The target is a bacterial polymerase beta nucleotidyltransferase domain-containing protein.

Target sequence: MKYGLKDKYLKEIIKVLNGYKEIDEAVLFGSRALGNYKNTSDIDIALKGKSVTNFLTASLKSKIEDESIIPYFFDFIAYDKLNHRDLMEHIDKYGIRIYKRDDN

Starting binder: SDRALVDSAIYLYRKYGLPAAVNYAKSQGVDFSEEEFENYAKKILLEYMEEKGIITEEQRERLFKEPLPAVIEAVREARRRRKLAA

Modelled complex:
């Protein structure tokens, strides 16, 4: 169990993310990355990639929340579209990369 | 899309407050007053929940009258109950 998540949930998250060619990297942030989460805490993920749009983040949220067995809510943020310096710095400093697309 | 904008703005609202959410929306090309943002965010959240069958039309209309923080909590609770029941 990592970040308060069973390994099977983390594996399922990564599997879903890998289905989107637009996503270059996924960075866990927020309470689960900081270690001060509660059992009901959301899963906060910043998605990196030039082609990651706010539409894609909303579609991904719907897909994973509606179609998987994962019993948590997700906040997906398009990192490259995020015009919020403090949050970007927070993600850069305290975020934990959980996924990186293979270049090959 | 309107839901994509609202989802990101609600995250910033919860973390950094209403000015941060309004500034984010402005950076995305939509210039809200704080009241306009609150009403729009409630509308989008509640319409989506009704569309997914998580709340009824009557619940949507009743919840729209509540302040944004209460709407966010009610929507999250309703969605959590649906997911745990499935």

Every structure and every effect on binding described here is computed, not measured.

## Round 1: K83H

The binder's Lys83, in helix 5, hydrogen-bonds to the backbone of target Glu65 and Ile70 and rests against Pro71. Can histidine take its place?

Result: K83H is predicted to be harmless, but brings no gain and is not kept. The variant cannot be placed reliably on the target, so its contacts are unknown.

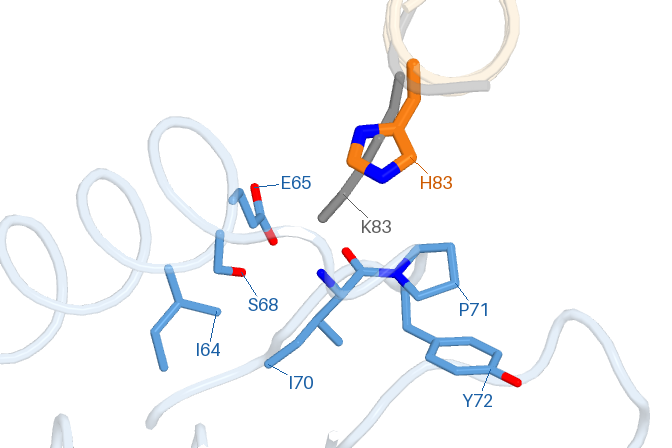
K83H near target Glu65, Ile70 and Pro71, with the old side chain gray, the new one orange and target residues blue. Throughout, dashed lines are the polar contacts of just the one model drawn; the discussion ignores those that don't recur across predictions.

## Round 2: Y11H

Tyr11, in binder helix 1, lies against target Phe29, Asp44, Asp75, Ile77 and Leu87. What does a smaller ring do here?

Result: Y11H is a poorer predicted binder and is dropped. Its pose is uncertain, but the more polar histidine probably covers this partly hydrophobic patch less well.

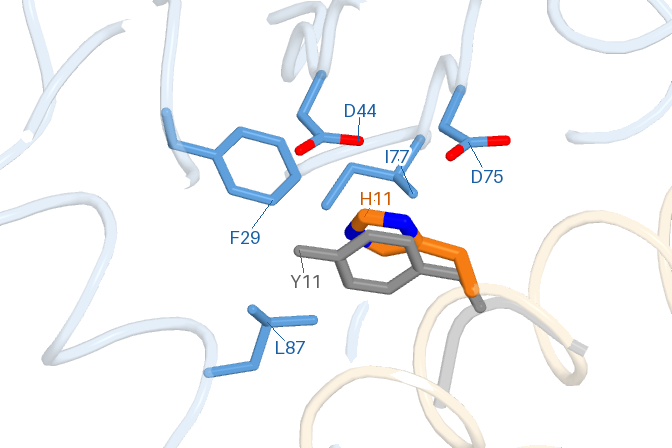
Y11H among target Phe29, Asp44, Asp75, Ile77 and Leu87.

## Round 3: A4H/Y11G

In helix 1, binder Ala4 touches target Asn54. What if it grows into histidine while Tyr11 gives up its side chain?

Result: The calculation disfavors the pair. No dependable pose emerges, though glycine would be expected to expose target Phe29 and Ile77 and loosen the helix.

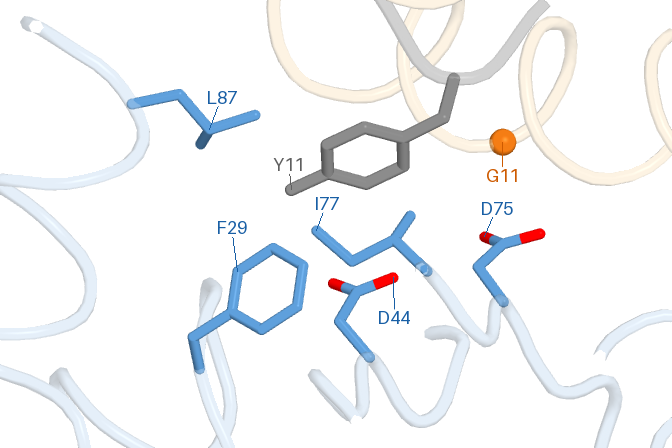
Y11G beside target Phe29, Ile77 and Leu87.

## Round 4: S1F/Y11E

Ser1, at the binder's tip, only grazes target Phe55. How does phenylalanine there combine with glutamate on the patch Tyr11 covers?

Result: The combination is predicted to be harmful. The contacts are unresolved, but glutamate plausibly sacrifices ring packing and is repelled by target Asp44 and Asp75.

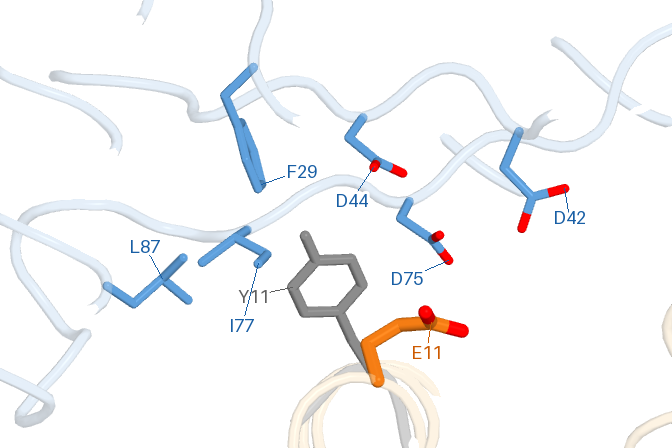
Y11E, laid onto the working design's pose, near target Phe29, Asp44 and Asp75.

## Round 5: R3L/R14K

In binder helix 1, Arg3 hydrogen-bonds to target Ser62 and the backbone of Ala58, while Arg14 forms salt bridges with target Asp42 and Asp75. Can leucine and lysine stand in?

Result: This is a poorer predicted binder, with no trustworthy pose. Lysine keeps the charge but may span two aspartates less readily; either mutation could be responsible.

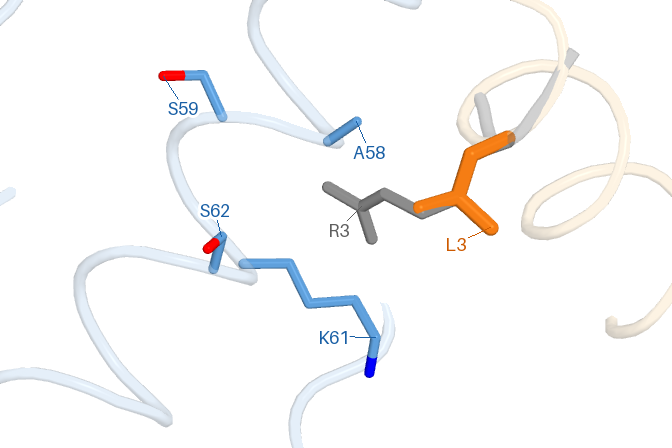
R3L beside target Ala58, Lys61 and Ser62.

## Round 6: R3W/Y16R

Binder Arg3 meets target Ala58 and Ser62, and Tyr16, further along helix 1, leans on target His84 and Leu87. What if the first becomes aromatic and the second charged?

Result: The pair is predicted to be harmless, and the working design stays. Without a reliable pose, tolerance at both positions cannot be told from effects that cancel.

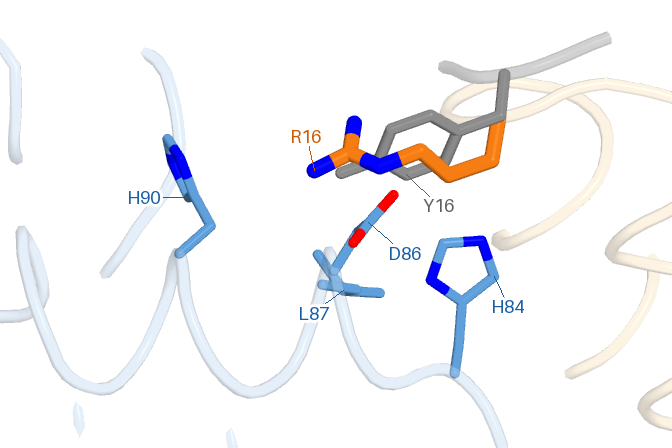
Y16R near target His84, Asp86 and Leu87.

## Round 7: S27P/K52E

Binder Ser27, in helix 2, brushes target Asn83, and binder Lys52, in helix 3, pairs with target Asp66. What follows from a proline and a charge reversal?

Result: The variant is disfavored by the calculation. Its placement is unclear; proline may disturb the helix, and glutamate may repel Asp66.

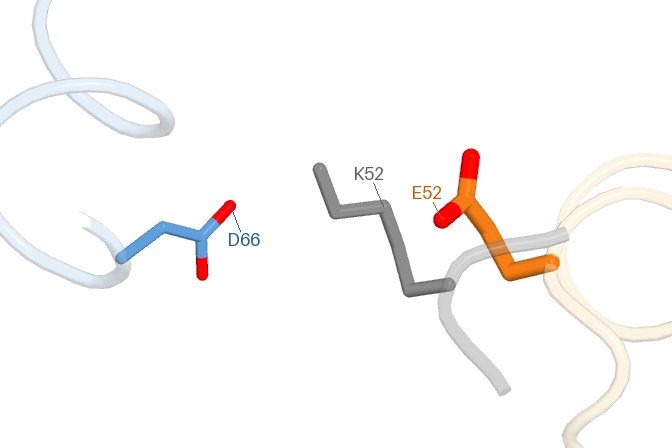
K52E beside target Asp66.

## Round 8: R3L/R76H

Binder Arg76, in helix 5, forms a salt bridge with target Asp42. How does histidine fare there, with leucine replacing Arg3 against target Ala58 and Ser62?

Result: These mutations are predicted to be harmful, and the pose is unsettled. Mostly uncharged histidine may forfeit the salt bridge, but R3L, shared with round 5, is also a suspect.

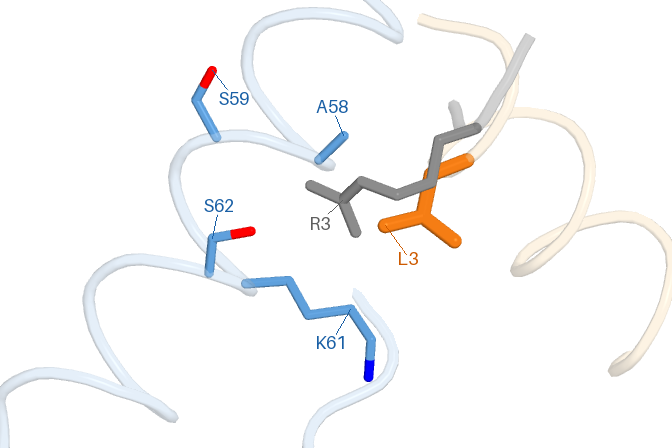
R3L, laid onto the working design's pose, near target Ala58 and Ser62.

## Round 9: K52H/R79Y

Binder Lys52 pairs with target Asp66, while Arg79, in binder helix 5, pairs with target Glu65 and touches Phe73. Can rings replace both charges?

Result: The change gives a poorer predicted binder. No firm contacts can be read, but losing positive charge opposite two acidic residues is a likely cost.

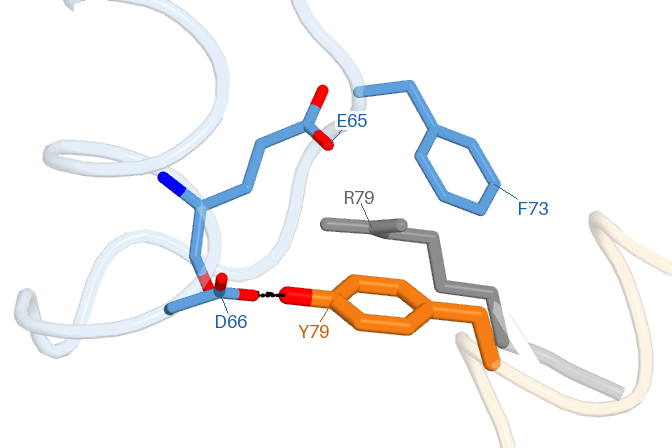
R79Y near target Glu65, Asp66 and Phe73.

## Round 10: S27N

Binder Ser27 scarcely reaches target Asn83. Does a longer polar side chain make a difference?

Result: S27N is neither favored nor disfavored, so the starting sequence remains the working design. Asn27 does settle against Asn83, but that contact apparently adds little.

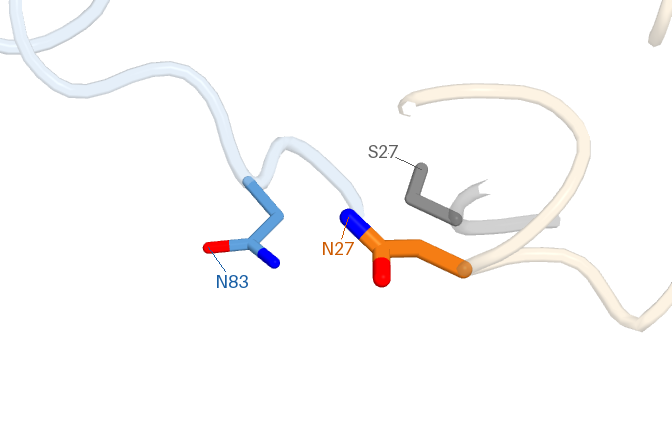
S27N beside target Asn83.

## Round 11: A4F/Y16F

Binder Ala4 touches target Asn54, and binder Tyr16 lies against target His84 and Leu87. What happens with phenylalanine at both positions?

Result: This is a far better predicted binder and becomes the working design. Phe4 spreads over target Asn54, Phe55 and Ala58, while Phe16 keeps tyrosine's partners. Extra nonpolar burial is a plausible reason, though neither mutation can be credited alone.

Elsewhere, new hydrogen bonds join the backbone of binder Asn23 to target Asn83, and binder Tyr48 to target Asp66. Binder Arg3 loses its bond to target Ser62, and Tyr11 its contact with target Asp44 and Leu87.

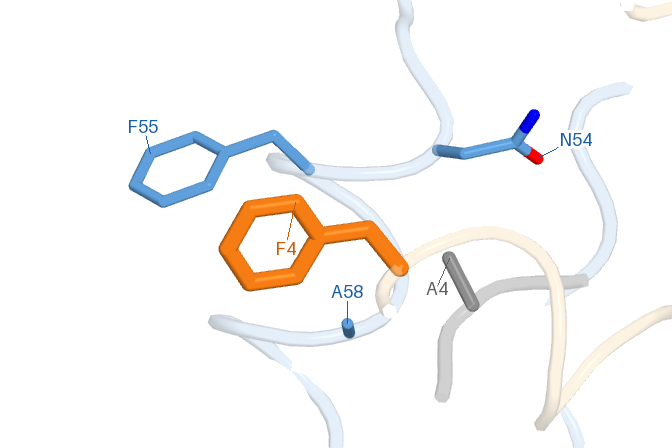
A4F beside target Asn54, Phe55 and Ala58.

## Round 12: L84E

Leu84, in binder helix 5, makes no lasting contact with the target. Does a glutamate there matter?

Result: L84E is predicted to be very harmful and is discarded. Glu84 has no steady partner either. Neighboring Lys83 loses a hydrogen bond to the backbone of target Ser68, while binder Leu5 gains contact with target Asn54 and binder Gln28 bonds to the backbone of target Lys81. These shifts do not readily explain so large an effect.

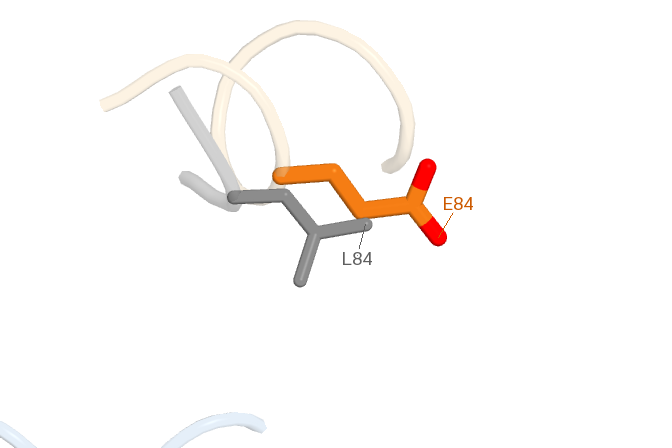
L84E, with no target residue close enough to be drawn.

## Round 13: K83Y

In the working design, binder Lys83 bonds to the backbone of target Glu65, Ser68 and Ile70 and touches Pro71. Does tyrosine suit this spot?

Result: The calculation strongly disfavors K83Y and finds no convincing pose. Since histidine is tolerated in round 1, lost charge may not be the whole story. Tyrosine may be too bulky, or the working design may depend more on this lysine than the starting one does.

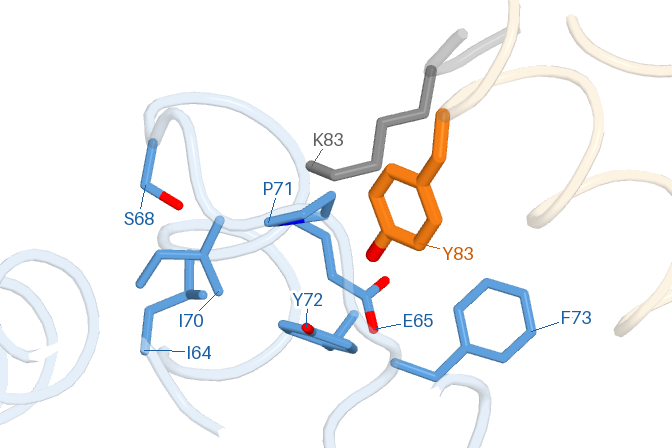
K83Y near target Glu65, Ser68, Ile70 and Pro71.

## Round 14: S8T

Ser8, in binder helix 1, makes only glancing contact with target Asn54, Thr57, Phe76 and Ile77. What does an added methyl group do?

Result: S8T is predicted to be helpful and joins the working design. Thr8 now sits against Ile77, probably filling a small gap while keeping its hydroxyl.

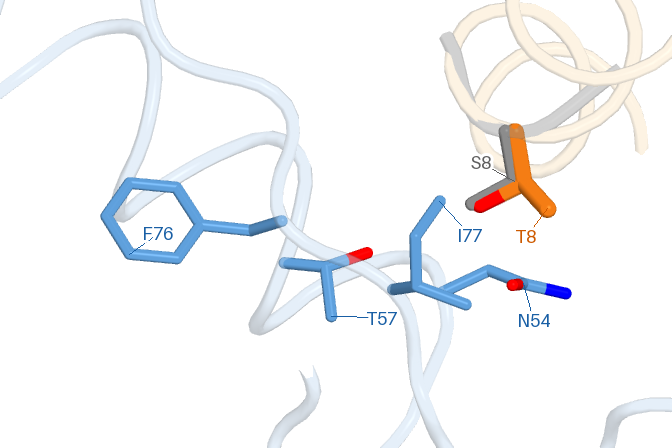
S8T among target Asn54, Thr57, Phe76 and Ile77.

## Round 15: F4V/D7F

Binder Phe4 now contacts target Asn54 and Phe55, and Asp7, one helical turn along, touches target Lys61. What if the ring moves to position 7, leaving valine behind?

Result: The variant is a far poorer predicted binder and is dropped. Val4 touches target Asn54, Phe55 and Ala58, and Phe7 touches Ala58 and Lys61. Binder Lys52 gains contacts with target Ser62 and Asp66, but binder Tyr48 loses its hydrogen bonds to both, and binder Asn23 its bond to target Asn83. Those losses, less burial by valine, or removal of a negative charge near Lys61 could each contribute.

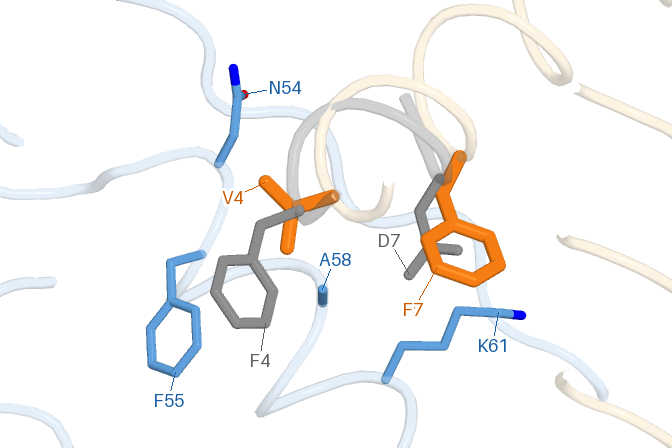
F4V/D7F beside target Asn54, Phe55, Ala58 and Lys61.

## Round 16: R14H/F16Y

Binder Arg14 bridges target Asp42 and Asp75, and binder Phe16 rests on target His84 and Leu87. What comes of histidine at 14 and a return to tyrosine at 16?

Result: The pair is strongly disfavored and is not kept. His14 has no stable target contact, Tyr16 keeps the same partners, and binder Asn23 loses its bond to target Asn83. The missing salt bridges seem the likeliest cause, although the restored hydroxyl may also count.

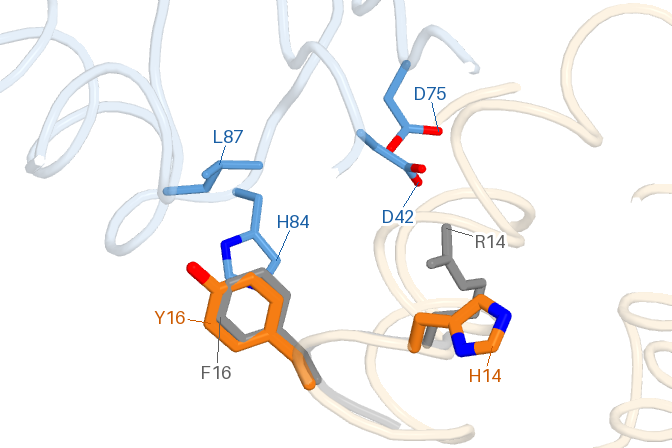
R14H/F16Y near target Asp42, Asp75, His84 and Leu87.

## What the target wants

The best design carries A4F/S8T/Y16F and is a far better predicted binder than the starting one.

Final binder: SDRFLVDTAIYLYRKFGLPAAVNYAKSQGVDFSEEEFENYAKKILLEYMEEKGIITEEQRERLFKEPLPAVIEAVREARRRRKLAA

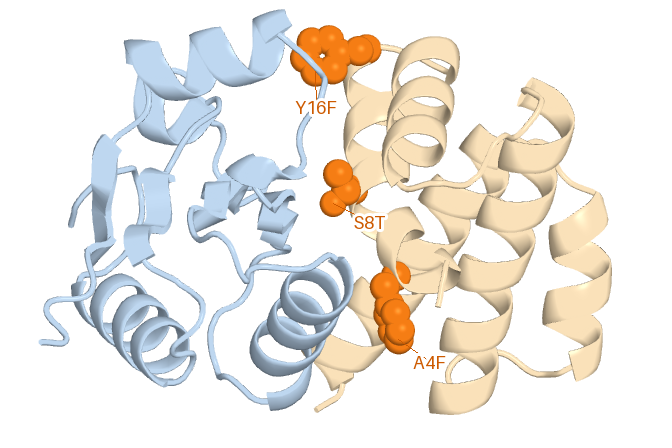
The final complex, with the target pale blue, the binder pale orange and the side chains changed by A4F/S8T/Y16F as orange spheres.

The predictions favor a largely aromatic face on binder helix 1: Phe4 against target Asn54 and Phe55, Tyr11 over Phe29, Asp75 and Ile77, and Phe16 against His84 and Leu87. Between the rings, threonine is preferred to serine at position 8, beside target Ile77.

They also favor keeping long, positive side chains opposite the target's acids. Binder Arg14 pairs with target Asp42 and Asp75, Arg76 with Asp42, Arg79 with Glu65 and Asp66, and Lys52 with Asp66, though the evidence for each comes from paired mutations. Binder Lys83 bonds to the target's backbone, and further hydrogen bonds run from binder Tyr24 and Gln28 to target Asn54, Tyr48 to Ser62 and Asp66, and the Asn23 backbone to Asn83.

The calculation disfavors smaller or acidic replacements for binder Tyr11, tyrosine at 83, glutamate at 84, shifting the ring from position 4 to 7, and the tested combinations that replace those salt-bridging residues.